Fitting an antibody Fv to ribosomal RNA methyltransferase H

This site on ribosomal RNA large subunit methyltransferase H from Seleniivibrio posed a problem of mixed chemistry. Its largely helical surface placed hydrophobic side chains beside charged and polar ones, so a binder had to accommodate both kinds with one set of loops.

Target sequence: MLIKIVMASKIKEPEIKALVDRYIKMSNGFMPVSVEVDKNRQGAQQKGLLVGMDPKGTKFTSESFAAWLNKRVETYGDITFYIGEAEGLPADVRASAKEFISLSEMTMAHRVSLLVLAEQVYRALTIINGHPYHK

Starting Fv: VH: EVQLVESGGDLVKPGGSLKLSCAASGFYFSILSMSWVRQTPDKRLEWVATIDSDGSDTYYPDSVKGRFTISRDNAKNTLYLQMSSLKSEDSAMYYCARQGILNRALFDYWGQGTLVTVSA VL: DIVMTQSPSSLTVTAGEKVTMSCTSSQSLYDSKKKRDVLTWYQQKPGQPPKVLIYWASTRESGVPDRFTGSGSGTDFTLTISSVQAEDLAVYYCQNLINGRATFGGGTKLELK

The predicted pose of the binder on its target:
């Protein structure tokens, strides 16, 4: 079982990378979570559930995202969240993704979207596991 | 600590109706699937109903389908089982059970149960 | 419609003996998405609800003594207690949960002489 966050391109800002790595490390206390760059443009060929990040996708509260995540881990075992570039998701990823979700109606830079998603995955895992973090 | 407290078990006549409740605390009730599991006098365990976290999907075995309805009120952290057209074979201890998290496919917490007796 | 069959229905043993009980399913319990045999063993002591002992056929729940060992795969599963203690008096159930539906075995009752 693995939650994977795939970026179309590498994060350049070391401060953002450090914060993302911290949330990923903490999430790994609950289950495997990783961040990768789609260097070989094979994002559409991810195993398990492929989820596209899209401002027009399904929206959540923190608790409803935790419920959604728990149900998808139960069903598929492996989940990949794909964060596109300024032009949006690659066409093959958009065609192959089964679900699309939104963390905000506001448009965000990809590096900020990665940080937000990493934090929200951690938050969902704390809610699922009953660990204090979410208020 | 996780707590599940069932109530509403009673003695009823065949063909009667009964509504069971389960009060949940110590976890985020609204994010987890919940189930009812019964234990008959001969000590056999039988799964009775499941409801997903938001109540949109429900599941029943053929033995109770059409007679029993599982529901939940996430604002009150309460699980329900509405039983109708009760038969003597429905006599059992009814347990409220929480489904396990993150791909374990089991019931990780159970209440103490509430007794239902269907007798003429 | 998976049928779970446990044997024996009861065992009477002396404290310290090794005990083995079996659970068979009418279909394979291997889930390729989870990469696990989806089989759970429960212990139910008198007057208490069931409690998880072993999940995924062979993984002990936290706090379960190492004298309890689950083994097997596919359709054939075994629970072994290497040296029975007085507190192990209980009924033991196997269970699967597949596609939202759960099925339990008929149970194996463990008694001391």
């Amino acid at each position: 079982m693995l939650i994977k966050i795939v970026m179309a391109s590498k994060i350049k800002e070391p401060e953002i990378k450090a914060l993302v790595d911290r949330y990923i490390k903490m999430s790994n206390g609950f289950m495997p979570v990783s961040v990768e760059v789609d260097k070989n443009r094979q994002g559409a060929q991810q195993k398990g559930l492929l989820v596209g990040m899209d401002p027009k996708g399904t929206k959540f509260t923190s608790e409803s995202f935790a419920a959604w995540l728990n149900k998808r881990v139960e069903t598929y075992g492996d989940i990949t969240f794909y964060i596109g570039e300024a032009e949006g998701l690659p066409a093959d990823v958009r065609a192959s993704a089964k679900e699309f979700i939104s963390l905000s109606e506001m448009t965000m830079a990809h590096r900020v979207s990665l940080l937000v998603l990493a934090e929200q995955v951690y938050r969902a895992l704390t809610i699922i596991n009953g660990h204090p973090y979410h208020k | 600590e996780v707590q599940l407290v069932e109530s509403g078990g009673d003695l009823v006549k065949p063909g009667g109706s009964l509504k069971l409740s389960c009060a949940a605390s110590g976890f985020y009730f609204s994010i987890l699937s919940m189930s009812w599991v019964r234990q008959t006098p001969d000590k056999r365990l039988e799964w009775v109903a499941t409801i997903d976290s938001d109540g949109s999907d429900t599941y029943y075995p053929d033995s109770v389908k059409g007679r029993f309805t599982i529901s939940r009120d996430n604002a009150k952290n309460t699980l329900y089982l509405q039983m109708s057209s009760l038969k003597s074979e429905d006599s059992a201890m009814y347990y409220c059970a929480r489904q396990g998290i993150l791909n374990r496919a089991l019931f990780d917490y159970w209440g103490q149960g509430t007794l239902v007796t269907v007798s003429a | 419609d998976i049928v779970m069959t446990q044997s024996p229905s009861s065992l009477t043993v002396t404290a310290g003996e090794k005990v083995t009980m079996s659970c068979t399913s009418s279909q394979s319990l291997y889930d390729s998405k989870k990469k696990r045999d989806v089989l759970t063993w429960y212990q139910q002591k008198p007057g208490q609800p069931p409690k998880v002992l072993i999940y995924w056929a062979s993984t002990r729940e936290s706090g379960v003594p190492d004298r309890f060992t689950g083994s097997g795969s596919g359709t054939d599963f075994t629970l072994t207690i290497s040296s029975v203690q007085a507190e192990d008096l209980a009924v033991y159930y196997c269970q699967n949960l597949i596609n939202g539906r759960a099925t339990f075995g008929g149970g194996t009752k463990l008694e001391l002489k």

Numbering is sequential along each chain and follows no antibody scheme. All structures here were predicted and all outcomes computed from their interfaces, with nothing measured.

The first trial was heavy-chain Ser30Lys, at a CDR-H1 serine that only grazed target Glu63 and Ala67. The predicted effect on affinity was detrimental. The variant could not be placed reliably on the target, so contacts offered no explanation, and the starting design remained the current lead.

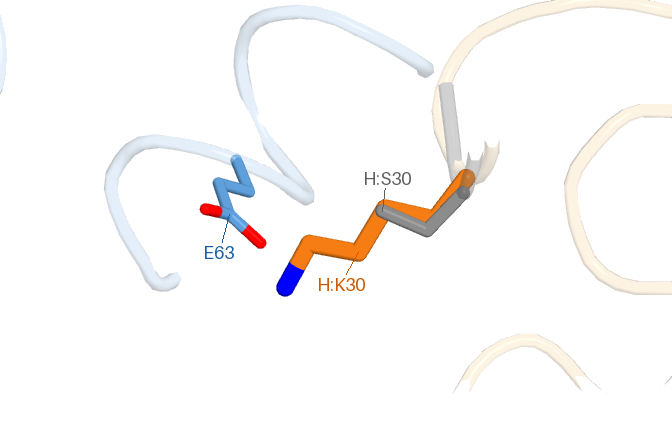
Heavy-chain Ser30Lys is overlaid on the earlier pose near target Glu63, with the old side chain gray, the new one orange and the target blue. Dashes in these pictures mark polar contacts in a single prediction; the text goes by what most predictions agree on, which may be fewer bonds.

Heavy-chain Ile101Pro replaced a CDR-H3 residue resting against target Ile128 and Asn129. Against the current lead, the variant won on predicted affinity and was carried forward. Proline kept only the Ile128 contact, so the benefit may have come from its ring restraining the loop in a suitable shape.

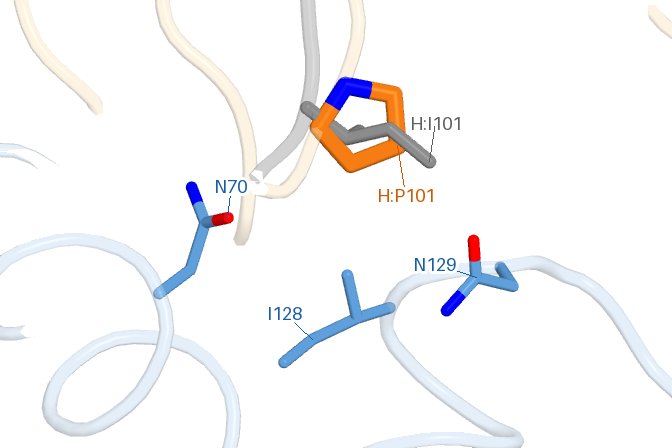
Heavy-chain Ile101Pro is shown with target Asn70, Ile128 and Asn129.

Next came heavy-chain Ile31Val and Asp57Glu. The isoleucine lay against target Ala66, Ala67 and Ile127, while the CDR-H2 aspartate by now only brushed target Lys71. The variant's modelled affinity increased, and both changes were kept. The new residues touched the same partners as the old, leaving the gain unexplained and neither change separately credited.

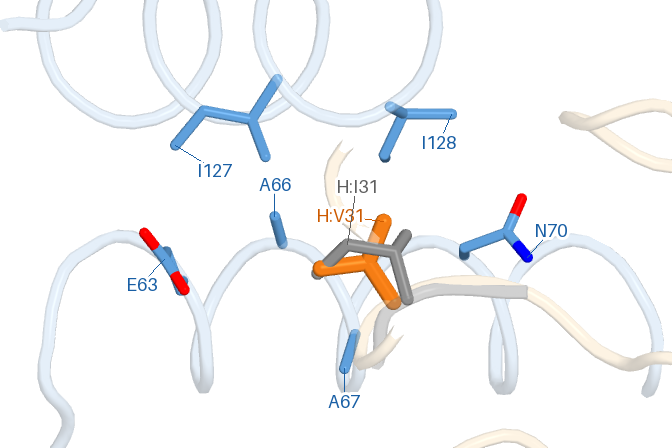
Heavy-chain Ile31Val is shown with target Glu63, Ala66, Ala67, Asn70, Ile127 and Ile128.

Heavy-chain Val31Ile and Asp52Thr restored isoleucine beside those target alanines and replaced a CDR-H2 aspartate salt-bridged to target Lys71. The computed verdict was greatly reduced binding. Ile31 retained only target Ala67, Thr52 found no stable partner, and heavy-chain Tyr28 lost target His134. Removing the charge pair plausibly hurt, although the bulkier isoleucine could have contributed. Both changes were dropped.

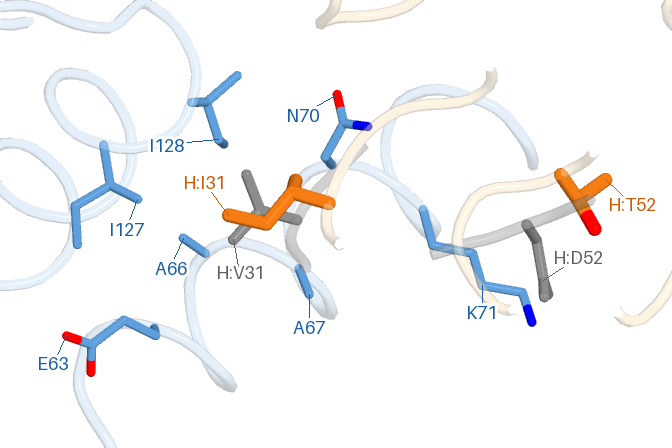
Heavy-chain Val31Ile and Asp52Thr are shown with target residues including Ala67, Lys71 and Ile127.

Heavy-chain Val31Pro and Leu32Phe changed the same valine and its neighbour, which lightly touched target Asn70 and Ile128. Introduced together, they were a large setback for predicted binding and were discarded. No trustworthy pose emerged. Proline might have distorted CDR-H1, but this trial alone could not separate the changes.

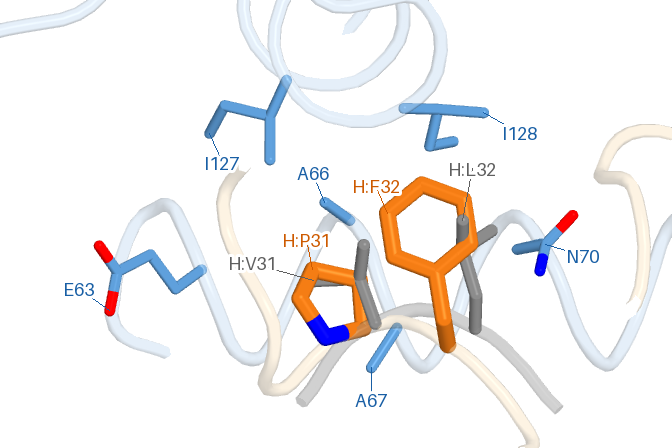
Heavy-chain Val31Pro and Leu32Phe are shown with target residues including Ala66, Asn70 and Ile128.

Heavy-chain Leu32Phe was then tried alone at that loosely engaged leucine. Neither the variant nor the current lead was the clearly better predicted binder, so leucine stayed. The ring settled against target Ile128, while heavy-chain Val31 gained a backbone hydrogen bond to target Asn70 and lost target Ile127. This apparently even trade suggested that the previous loss came from proline, alone or in combination.

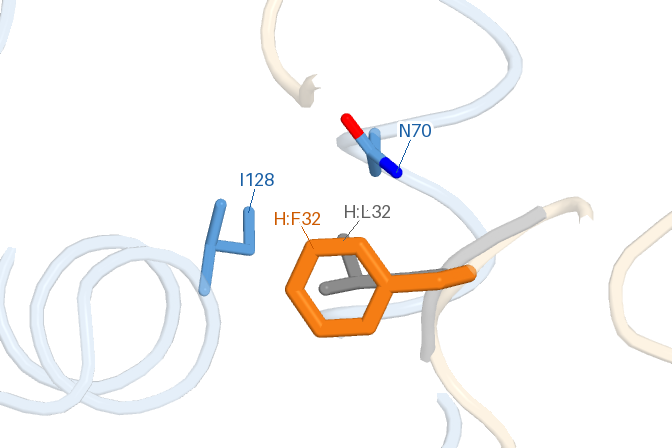
Heavy-chain Leu32Phe is shown with target Asn70 and Ile128.

In CDR-H3, heavy-chain Asn103Gly came with Ala105Ser. The asparagine contacted target Met1, Val73 and Glu74, whereas the alanine had no lasting contact. The expected effect on affinity was beneficial, and the variant became the current lead. Both the Gly103 backbone and Ser105 hydrogen-bonded to target Glu74. Light-chain Lys34 gained a salt bridge to that glutamate and contact with target Met1, and heavy-chain Val31 reached target Ile128. Glycine probably made room while serine supplied a donor, though their contributions were not isolated.

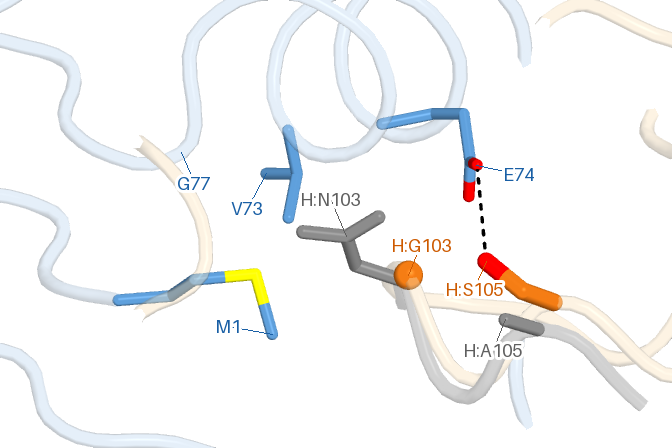
Heavy-chain Asn103Gly and Ala105Ser are shown with target Met1, Val73, Glu74 and Gly77.

Heavy-chain Gln99Ile and light-chain Lys35Asp replaced a CDR-H3 glutamine that skimmed target Glu74 and a CDR-L1 lysine salt-bridged to target Asp78. The variant tied with the current lead on predicted affinity and was not adopted. Neither new residue held on to the target, suggesting that this salt bridge was worth little.

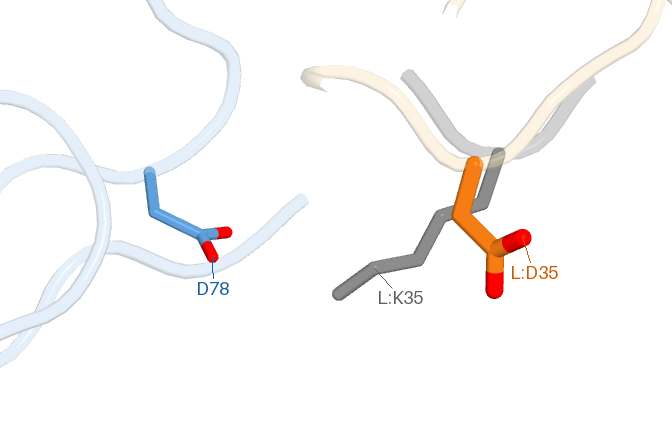
Light-chain Lys35Asp is shown with target Asp78.

Heavy-chain Gln99Ile, at the fringe of target Glu74, was next paired with light-chain Glu61Gln, at a CDR-L2 position without a steady partner. Computed affinity was maintained, and the current lead stood. Neither replacement engaged the target, consistent with both positions being peripheral.

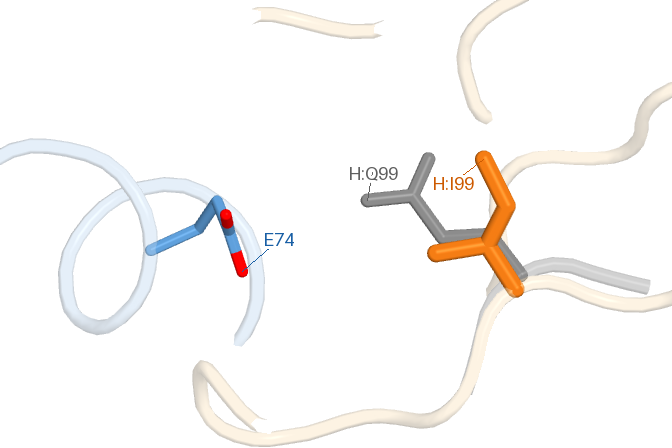
Heavy-chain Gln99Ile is shown with target Glu74.

Heavy-chain Leu102Gln altered a CDR-H3 leucine nestled among target Met31, Val73, Leu125 and Ile128, its backbone hydrogen-bonded to target Asn70. The verdict was reduced predicted binding, so leucine was retained. Glutamine hydrogen-bonded to target Asn129 and the backbone of target Phe30, but the hydrophobic packing vanished. Heavy-chain Val31 lost target Ile128, and heavy-chain Gly103 lost its bond to target Glu74, although light-chain Lys34 gained one to that residue's backbone. The new bonds probably could not repay the lost packing and the cost of stripping water from an amide.

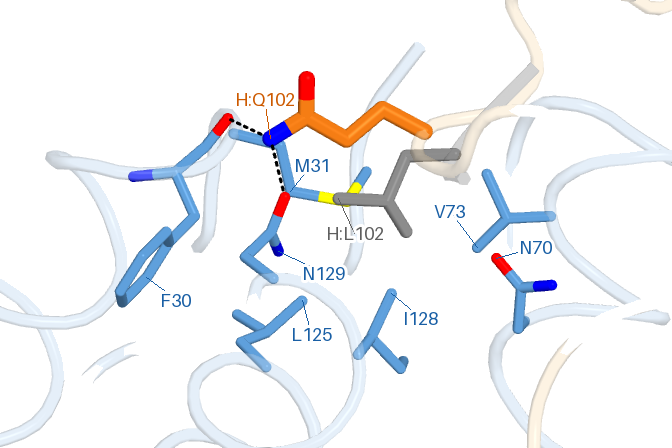
Heavy-chain Leu102Gln is shown with target residues including Phe30, Met31, Val73, Leu125 and Asn129.

Heavy-chain Val31Asn accompanied light-chain Lys33Ile. The valine now sat against target Ala66 and Ile128, and the CDR-L1 lysine against target Tyr76. In this binder, the pair was a major setback for modelled binding and was rejected. Ile33 preserved the tyrosine contact, whereas Asn31 touched only target Ala67. A polar amide on a nonpolar patch was the likelier cause, though the light-chain change could not be cleared.

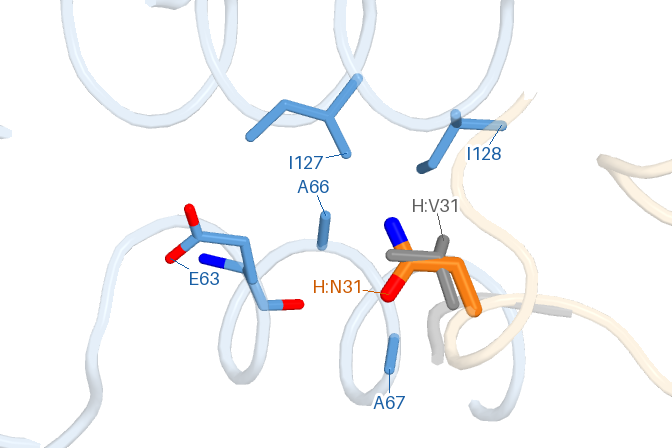
Heavy-chain Val31Asn is shown with target Glu63, Ala66, Ala67, Ile127 and Ile128.

Light-chain Lys35Asp by itself reversed the charge facing target Asp78. Of the current lead and the variant, neither was predicted to bind better, and lysine stayed. The salt bridge disappeared with nothing replacing it. Water may have compensated, as it often does for exposed charge pairs.

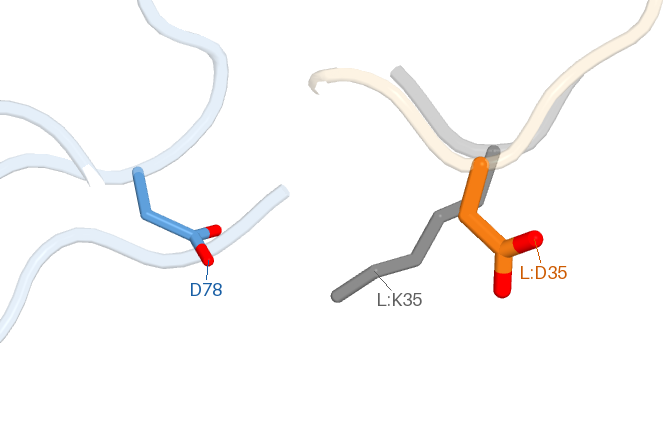
Light-chain Lys35Asp is shown beside target Asp78.

Heavy-chain Val31Gln and Pro101Ile replaced two residues that both rested on target Ile128, the valine also covering target Ala66. The predicted effect on affinity was strongly detrimental, and both changes were dropped. Gln31 hydrogen-bonded to the backbone of target Glu63 and Ala67 and lay against Ala67 and Ile127, while Ile101 again touched target Ile128 and Asn129. Elsewhere, heavy-chain Tyr28 lost target His134 and heavy-chain Leu102 lost target Val73. The longer glutamine and the loss of proline's restraint may each have shifted the loops, so that new local contacts came at the expense of the wider fit.

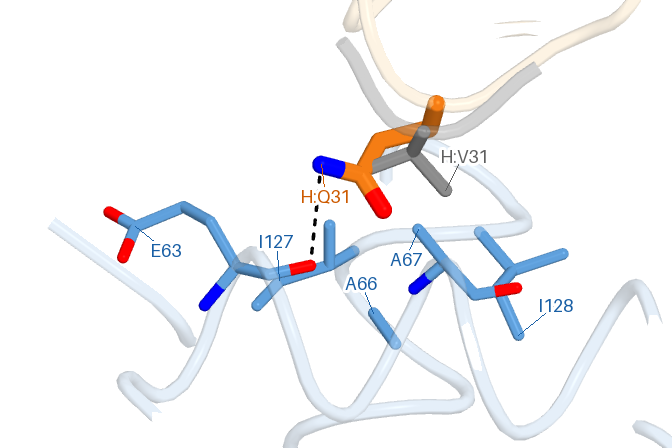
Heavy-chain Val31Gln is shown with target Glu63, Ala66, Ala67, Ile127 and Ile128.

Heavy-chain Gln99Ile, at the glutamine in marginal contact with target Glu74, was combined with light-chain Gly100Tyr at an unengaged CDR-L3 position. The variant came out about level with the current lead on modelled affinity, and neither change was kept. The tyrosine leaned on target Glu74 while the isoleucine made no stable contact, so the added surface apparently brought little.

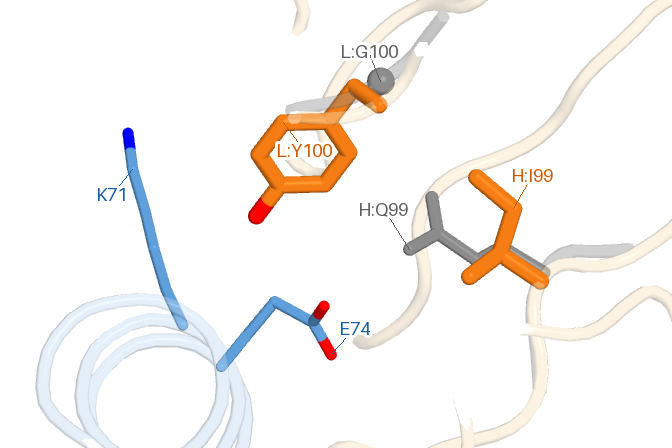
Light-chain Gly100Tyr and heavy-chain Gln99Ile are shown with target Lys71 and Glu74.

Heavy-chain Tyr28Ser came with heavy-chain Pro101Gln. The CDR-H1 tyrosine spanned target Glu63, Ile127 and His134, and the proline sat against target Ile128. The variant's predicted affinity decreased, and the current lead stood. Serine only just reached target Ile127, whereas glutamine kept the contact with target Ile128. Losing the broad aromatic surface was a plausible cause, but glutamine may also have loosened CDR-H3, and the two effects could not be separated.

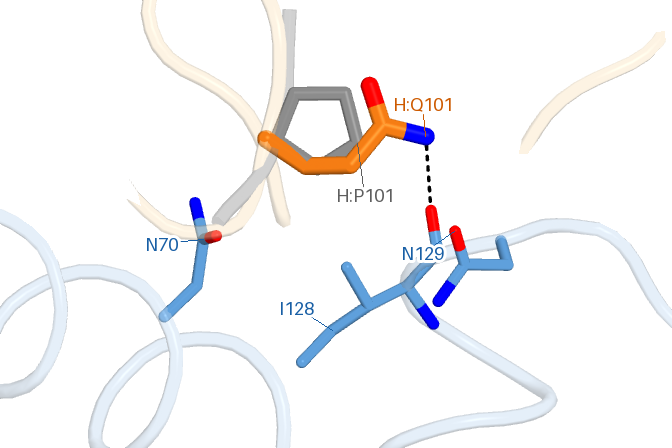
Heavy-chain Pro101Gln is shown with target Asn70, Ile128 and Asn129.

Light-chain Arg36Lys and Glu61Gln changed residues in CDR-L1 and CDR-L2 that had no lasting hold on the target. The computed verdict was essentially unchanged binding, and the pair was not adopted. The replacements found no partners either, which probably explained why swapping one positive side chain for another and removing a negative charge mattered so little.

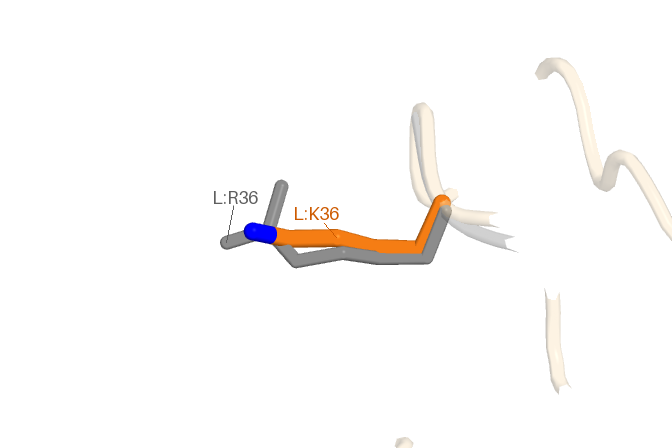
Light-chain Arg36Lys is shown, with no target residue near enough to be drawn.

Light-chain Val38Leu and Gly100Tyr enlarged a CDR-L1 valine and the CDR-L3 glycine, neither of which consistently touched the target. Introduced into this binder, they were neutral for predicted binding and were left out. Leucine stayed unengaged, tyrosine merely brushed target Lys71 and Glu74, and light-chain Lys34 gained a hydrogen bond to the backbone of target Glu74. As before, the ring seemed to find too little complementary surface beside these charged residues to make a difference.

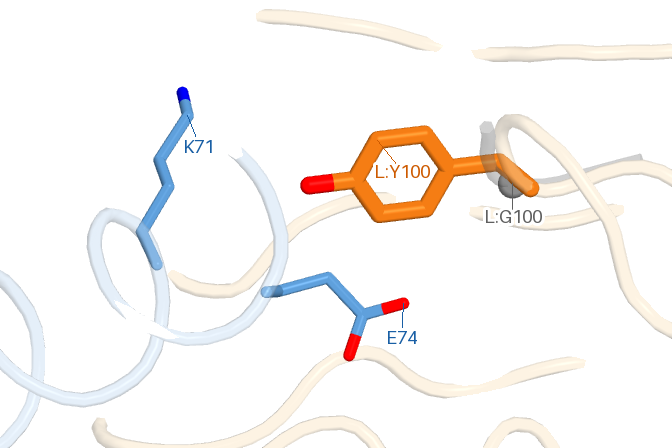
Light-chain Gly100Tyr is shown with target Lys71 and Glu74.

The best design overall was the one from the seventh trial, carrying heavy-chain Ile31Val, Asp57Glu, Ile101Pro, Asn103Gly and Ala105Ser with the light chain unchanged. It was predicted to bind far better than the starting Fv, and its interface was modelled with confidence.

Final Fv: VH: EVQLVESGGDLVKPGGSLKLSCAASGFYFSVLSMSWVRQTPDKRLEWVATIDSDGSETYYPDSVKGRFTISRDNAKNTLYLQMSSLKSEDSAMYYCARQGPLGRSLFDYWGQGTLVTVSA VL: DIVMTQSPSSLTVTAGEKVTMSCTSSQSLYDSKKKRDVLTWYQQKPGQPPKVLIYWASTRESGVPDRFTGSGSGTDFTLTISSVQAEDLAVYYCQNLINGRATFGGGTKLELK

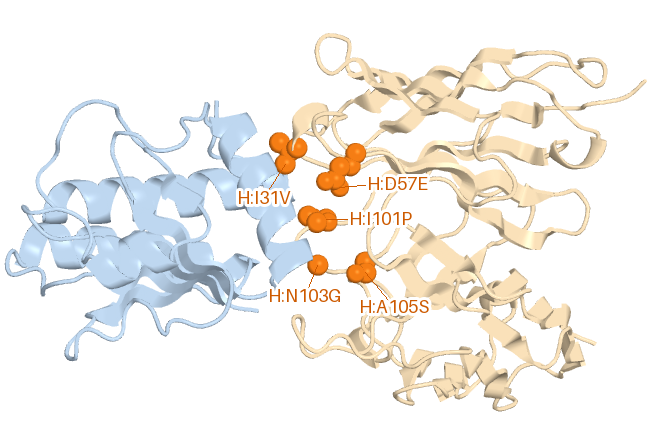
The whole final complex is shown with the target pale blue, the binder pale orange and the side chains that differ from the start as orange spheres.

Taken together, the predictions favored compact nonpolar residues around target Ile128. Heavy-chain position 102 preferred leucine, reaching among target Met31, Val73, Leu125 and Ile128, even over a glutamine that formed new hydrogen bonds. Heavy-chain position 101 did best with proline, probably for loop shape. Heavy-chain position 31 did best with valine: every variant that replaced it with something larger, more polar or more rigid fared far worse, though each carried a second change. With the same caveat, the predictions favored keeping the aromatic ring of heavy-chain Tyr28 over target Ile127 and His134, and the negative charge of heavy-chain Asp52 opposite target Lys71.

On the polar side, the models favored donors around target Glu74, supplied by the backbone of heavy-chain Gly103, the hydroxyl of heavy-chain Ser105 and the charged amine of light-chain Lys34. The salt bridge to target Asp78 appeared dispensable, and added bulk at heavy-chain position 32 or light-chain positions 38 and 100 brought no evident gain. The changes to avoid, by these predictions, were amides on the hydrophobic patch, proline at heavy-chain position 31, lysine at heavy-chain position 30, and hydrogen bonds bought at the cost of the packing around heavy-chain Leu102.